Mutating a nanobody against a NIPSNAP domain-containing protein

The starting design was a 122-residue nanobody modelled against a NIPSNAP domain-containing protein from a Deltaproteobacteria bacterium.

Target: MIFIAFASFPQAHLKEAATAFLSLKTLPPSIQRRGPYFKIEEGSEIEIITFYEFSADYNDKAKKFLESRYKSFADVPNFSVRIEPRMDMQEALLKLQIKQQ

Starting nanobody: QVQLQESGGGLVQPGGSLRLSCSASGSISSVKQSGWYRQALGKQRELVANIFGSGRTYYIDSVKGRFTISRDNAKNMVYLQMNSLKPEDTAVYFCNAVILRPGSSYSTIKYWGQGTQVTVSS

Here is the predicted structure of the unmutated complex.
């Protein structure tokens, strides 16, 4: 199981966002992070993608942890985040085979 | 879906006042933040004022004491009262809202209005 966090905020508020990031609690060992990965273009907001991997039985706990983690950004002007689940190829193949039954 | 519509822009003399309004319509769950941005000709869009879910406000230094952001949650309205207007305040003003996605305690969507022109003539 994987959650993808899509975050964005105005470039002018990078200092506020960085301060919030430095205040984050350490991720539990059950969640492996890849990134953050940044998209920075003139005249655009900063866009960030972060990947969080964990075992499927940790799904509800991982979701609650990540939601709490991103609350640290509540006072960053115009900050927004969307957290979306994705399955890996093995999980996707299993789901498609269930439909055949 | 949410749509934002600004109103109240126009032409004023230096020292004058304007009140901008931002109306939100559609399926509105929980507004986490609302703000006003402005873009002057040849410049990047900049934040002017923001109001957070707690009711706390933020202003850039150039407008402090002159501009006041407020909201009416019952009407889904956000306002910007602009007093002591200066030629440097001339810009297109955009309202913005960060709104909670249904069924989430954290995931949000950003919405922008189309903009309203404010012109402060010398």
């Amino acid at each position: 199981m994987i959650f993808i966090a899509f975050a964005s905020f105005p470039q002018a508020h990078l200092k506020e966002a960085a301060t919030a990031f430095l205040s984050l609690k350490t991720l539990p060992p059950s969640i492996q992070r890849r990134g953050p990965y940044f998209k920075i273009e003139e005249g655009s907001e900063i866009e960030i993608i972060t990947f969080y991997e964990f075992s499927a039985d940790y799904n509800d706990k991982a979701k609650k942890f990540l939601e709490s983690r991103y609350k640290s950004f509540a006072d960053v002007p115009n900050f927004s985040v969307r957290i979306e689940p994705r399955m890996d190829m093995q999980e996707a193949l299993l789901k498609l085979q269930i439909k055949q039954q | 879906q949410v749509q934002l519509q600004e109103s109240g822009g126009g032409l004023v003399q230096p020292g004058g006042s304007l009140r901008l309004s931002c109306s939100a319509s559609g399926s509105i769950s929980s507004v986490k933040q609302s703000g006003w941005y402005r873009q002057a000709l040849g410049k990047q869009r900049e934040l002017v004022a923001n109001i957070f879910g707690s009711g706390r406000t933020y202003y850039i230094d150039s407008v402090k004491g002159r501009f006041t952001i407020s909201r009416d949650n019952a009407k889904n309205m956000v306002y910007l009262q602009m007093n002591s207007l200066k030629p440097e305040d001339t810009a297109v003003y955009f309202c913005n809202a960060v709104i909670l996605r249904p069924g989430s305690s954290y995931s949000t969507i950003k919405y922008w209005g189309q903009g309203t022109q404010v012109t402060v003539s010398s």

Numbering runs sequentially along each chain, with no antibody scheme, and residues belong to the nanobody unless marked as the target's. CDR3 lay along a target strand, with Thr108 pairing backbone to backbone with target Val81. Gln33, Tyr37, Asn96, Val98 and Lys110 gathered around target Asn78 in the preceding loop, while CDR2 met target Asp75 and Pro77. Nothing was measured at the bench; every structure and effect was computed.

Each mutant was compared with the reference, meaning the best design so far. The first carried Ser29→Gly, at a CDR1 serine with no lasting target contact. Introducing it was predicted to leave binding intact, and the reference stayed unchanged. Glycine was just as disengaged, which probably explains the indifference.

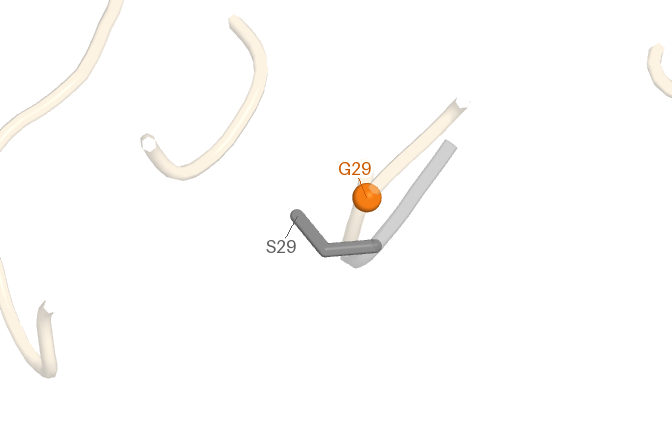
Ser29→Gly, with the old side chain gray and the new one orange; target residues, blue in close-ups, are too distant to appear here. Here and below, any dashes link polar atoms that lie close in one sampled model; the description keeps to bonds found in a majority of the models.

Phe52→His changed a CDR2 ring that rested against target Asp75 and Pro77. This mutant was modelled to bind far more tightly and became the reference. Histidine only grazed target Ala74, but Gln33 moved a hydrogen bond from the backbone of target Val76 to that of target Phe79, Tyr37 bonded to target Glu45, and Gln44 met target Glu42. Leu47 and Val98 gave up some packing. Removing the phenyl ring may have let the nanobody settle differently.

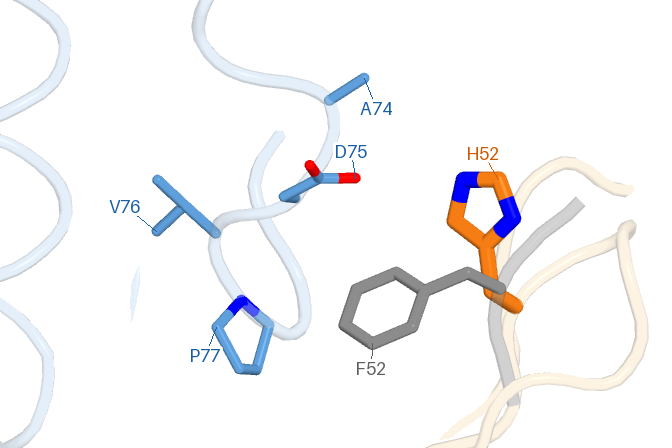
Phe52→His beside target Ala74, Asp75, Val76 and Pro77.

Gln33→Ser shortened the CDR1 residue that hydrogen-bonded to the backbone of target Asn78 and Phe79. The computed call was strongly unfavorable. Serine scarcely reached target Asn78, while Leu47 lost target Pro77 and Tyr58 lost its bond to target His13. Serine was probably too short to anchor the loop.

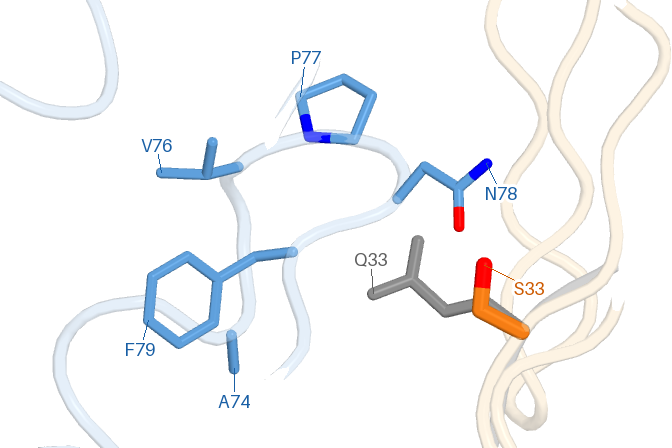
Gln33→Ser beside target Val76, Pro77, Asn78 and Phe79.

Arg101→Glu reversed the charge of a CDR3 residue lying against target Arg82. Introducing it was predicted to raise binding, and it was carried forward. Glutamate touched the same arginine. No salt bridge appeared, but relief of repulsion between positive charges was a plausible cause.

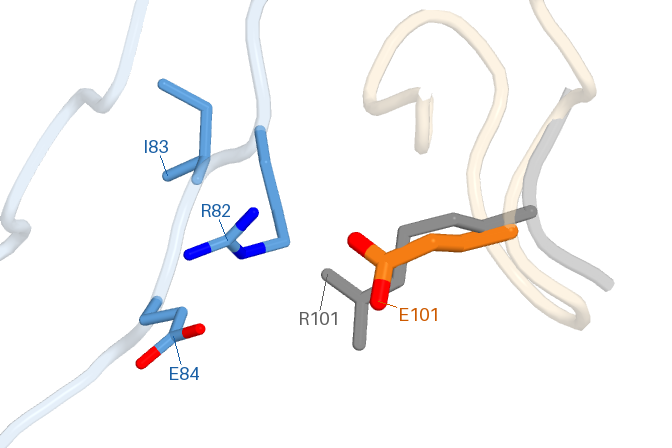
Arg101→Glu beside target Arg82, Ile83 and Glu84.

His52→Phe restored the original ring where histidine only brushed target Ala74. The mutant was expected to bind far more loosely. Phenylalanine regained target Asp75 and Pro77, while the bonds from Gln33 to target Phe79 and from Tyr37 to target Glu45 disappeared. This suggested that local packing here came at the expense of better interactions elsewhere.

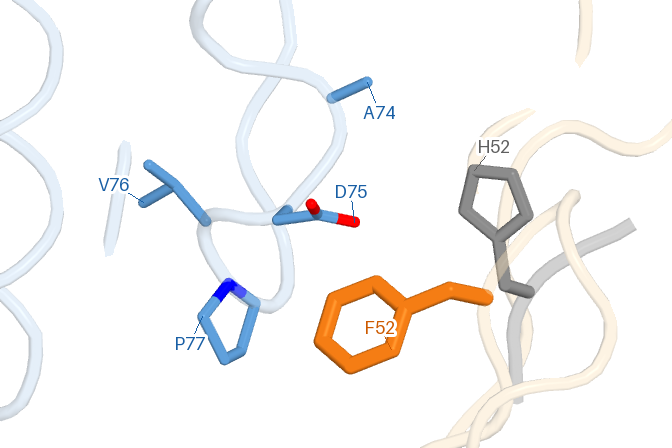
His52→Phe beside target Ala74, Asp75, Val76 and Pro77.

Asn96→Tyr enlarged a CDR3 residue that hydrogen-bonded to target Asn78. Its effect on binding was computed as strongly unfavorable. Tyrosine pressed against that asparagine without bonding to it, and Gln33 and Tyr37 lost their bonds to target Phe79 and Glu45, respectively. The bulky ring probably disturbed a closely fitted polar network.

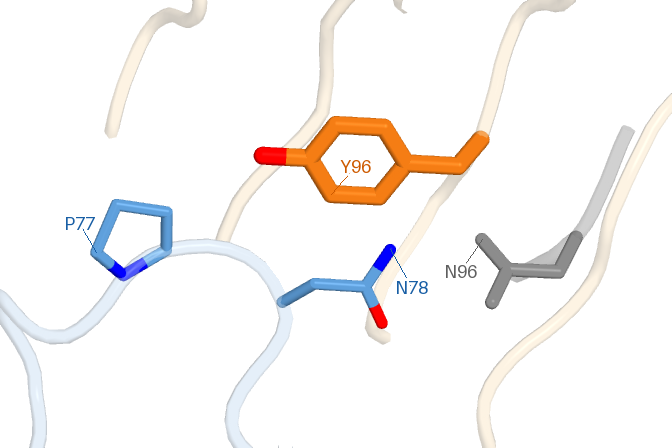
Asn96→Tyr beside target Pro77 and Asn78.

Asn96→His put a smaller ring in place of the same partner of target Asn78. Introducing it was predicted to lower binding sharply. No reliable pose emerged, so new contacts could not be read. Together, the two mutants suggested that this position needed a compact amide.

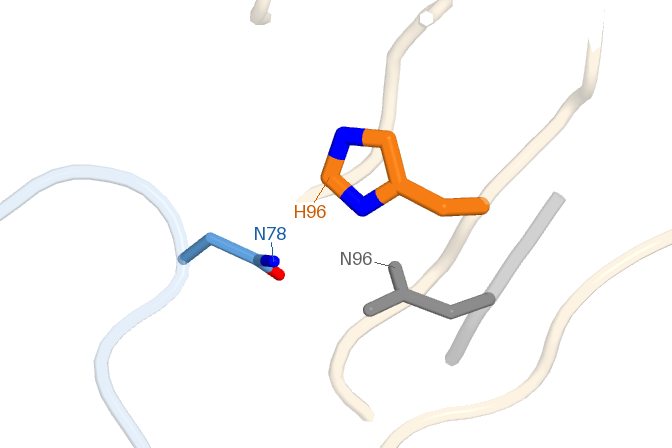
Asn96→His beside target Asn78.

Lys110→Arg altered a CDR3 lysine that formed a salt bridge with target Glu45, hydrogen-bonded to target Ser8 and Asn78, and touched target Ser80. This mutant was modelled to bind much more loosely and could not be placed with confidence. Positive charge alone seemed insufficient, perhaps because the broad guanidinium group could not fit where the amine had.

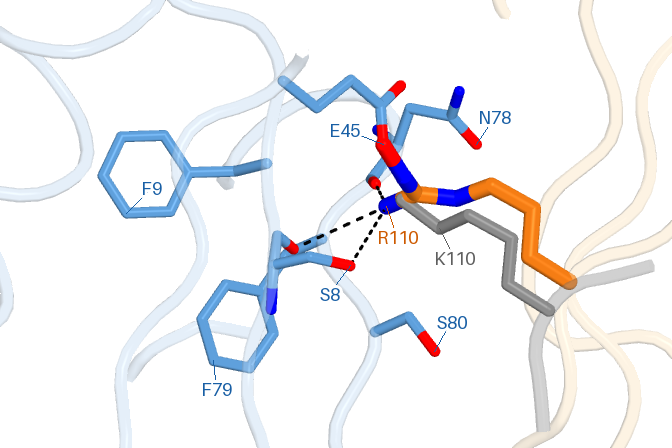
Lys110→Arg beside target Ser8, Glu45, Asn78 and Ser80.

Gln33→Lys placed a charge where glutamine bonded to the backbone of target Asn78 and Phe79. The computed verdict was strongly unfavorable, and the binding arrangement was uncertain. Lysine has length but cannot accept a hydrogen bond, so, considering serine too, both reach and amide chemistry probably mattered.

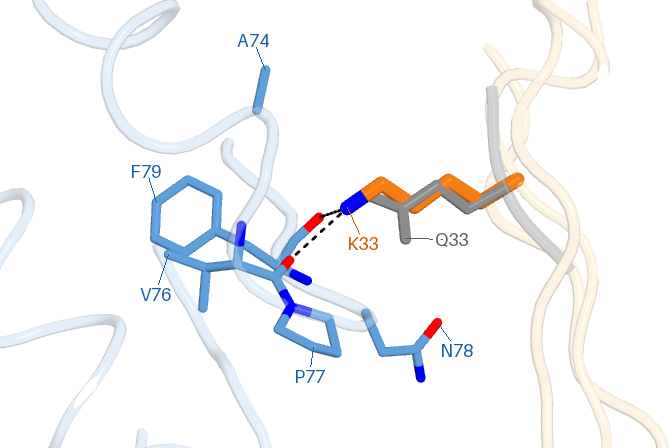
Gln33→Lys beside target Val76, Pro77, Asn78 and Phe79.

Lys110→Ala removed the amine held among target Ser8, Glu45 and Asn78. Introducing it was predicted to lower binding greatly, again without a trustworthy pose. Like the arginine mutant, it pointed to a need for lysine's particular combination of charge and shape.

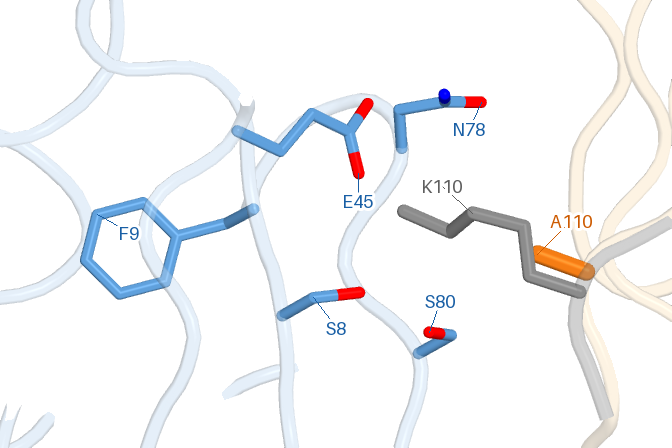
Lys110→Ala beside target Ser8, Glu45, Asn78 and Ser80.

Val98→Ile added a carbon to a CDR3 side chain resting on target Ser80. The mutant was expected to bind more tightly and became the reference. Isoleucine touched both target Ser80 and Asn78, while Gln33 and Lys110 stopped packing against that asparagine but kept their hydrogen bonds. The extra carbon likely filled a small gap.

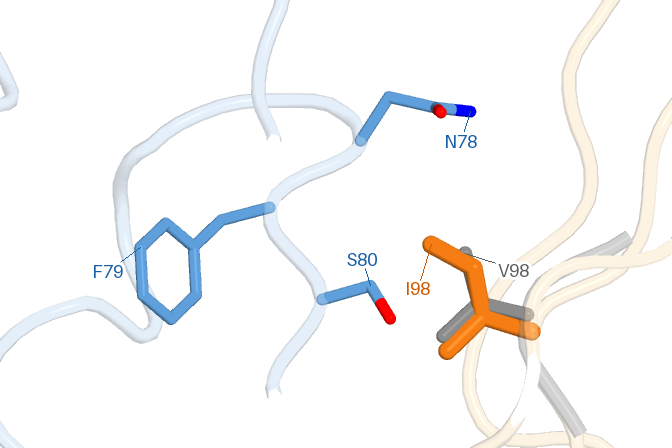
Val98→Ile beside target Asn78, Phe79 and Ser80.

Arg56→Lys changed a CDR2 arginine that formed a salt bridge with target Asp75 and bonded to the backbone of target Ala74. The computed call was neutral, and arginine stayed. Lysine only skimmed target Asp75, and Trp112 left target Glu45. New contacts from His52 to target Ala74 and Asp75, and from Asn50 to target Pro77, may have compensated.

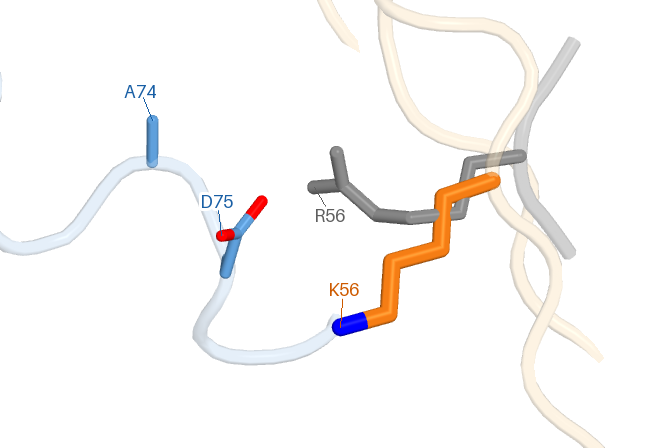
Arg56→Lys beside target Ala74 and Asp75.

Glu101→Pro replaced the glutamate lying against target Arg82. Introducing it was predicted to weaken binding severely. Proline held no lasting target contact, and both Tyr106 and Ser107 lost their packing against target Ile83, with Tyr106 picking up target Lys71. Proline's constrained backbone may have reshaped CDR3, on top of the loss of a helpful charge.

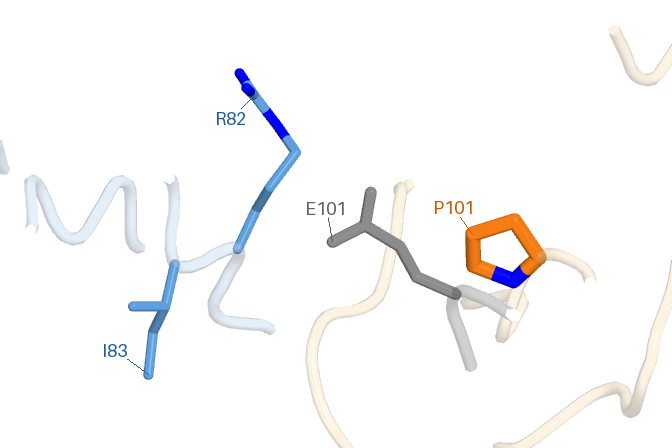
Glu101→Pro beside target Arg82 and Ile83.

Ser107→Val changed a CDR3 serine that touched target Ile83 and hydrogen-bonded to its backbone. This mutant was modelled to bind far more loosely. Valine contacted target Glu67, Arg82 and Ile83, but the wider packing apparently could not replace the hydroxyl's bond.

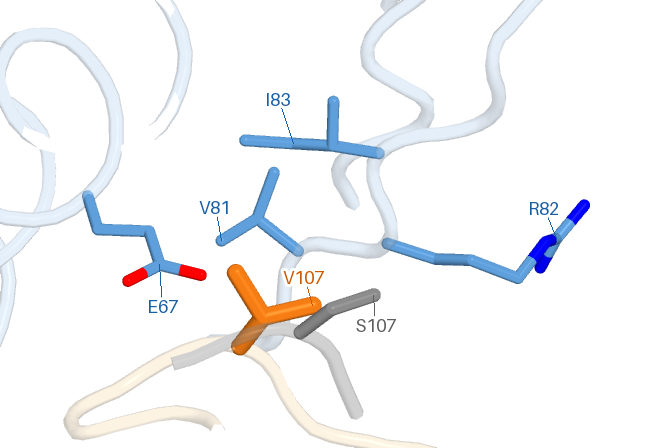
Ser107→Val beside target Glu67, Val81, Arg82 and Ile83.

Arg56→Phe put an aromatic ring where arginine engaged target Ala74 and Asp75. The computed effect was unfavorable. Phenylalanine made no sustained contact with the target. Since lysine had been tolerated, positive charge near target Asp75 seemed the useful feature.

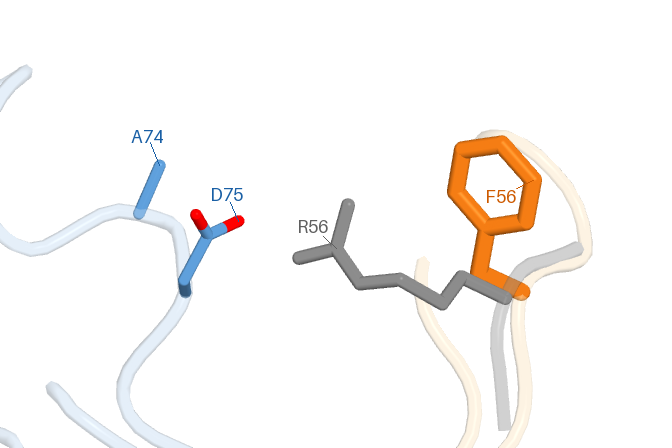
Arg56→Phe beside target Ala74 and Asp75.

Ser107→Met exchanged the serine bonded to the backbone of target Ile83 for a long, flexible side chain. Introducing it was predicted to lower binding sharply. Methionine spread across target Glu67, Val81, Arg82 and Ile83, Ser104 bonded to target Glu67, and Tyr106 shifted from target Ile83 to target Tyr70. As with valine, the missing hydrogen bond and added bulk probably outweighed the new contacts.

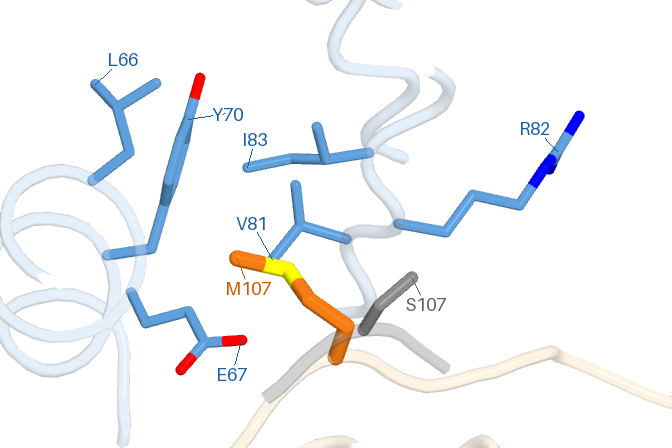
Ser107→Met beside target Glu67, Tyr70, Val81, Arg82 and Ile83.

The best design overall carried Phe52→His/Val98→Ile/Arg101→Glu. It had a confidently modelled interface and was predicted to bind far better than the start.

Final nanobody: QVQLQESGGGLVQPGGSLRLSCSASGSISSVKQSGWYRQALGKQRELVANIHGSGRTYYIDSVKGRFTISRDNAKNMVYLQMNSLKPEDTAVYFCNAIILEPGSSYSTIKYWGQGTQVTVSS

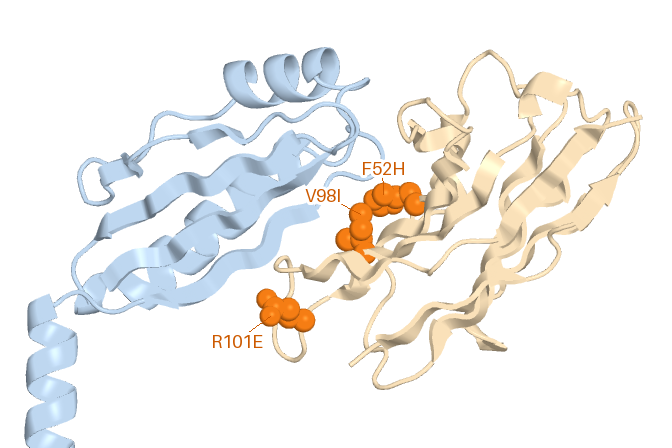
The final complex, with the target pale blue, the nanobody pale orange, and the side chains from Phe52→His/Val98→Ile/Arg101→Glu as orange spheres.

The predictions favored a binder that surrounded target Asn78 with closely matched polar groups: glutamine at 33 to reach the loop backbone, a compact asparagine at 96, and lysine at 110, which also engaged target Ser8 and Glu45. Isoleucine at 98 supplied packing beside that network. Along the target strand, they favored a small hydroxyl at 107 for the backbone of target Ile83, next to the backbone pairing of Thr108, which was never mutated. Around this core, they preferred histidine to phenylalanine at 52, a positive residue at 56 near target Asp75, and glutamate at 101 facing target Arg82. They disfavored rings at 96, proline at 101, even a charge-preserving swap at 110, and hydrophobic packing gained at the cost of hydrogen bonds.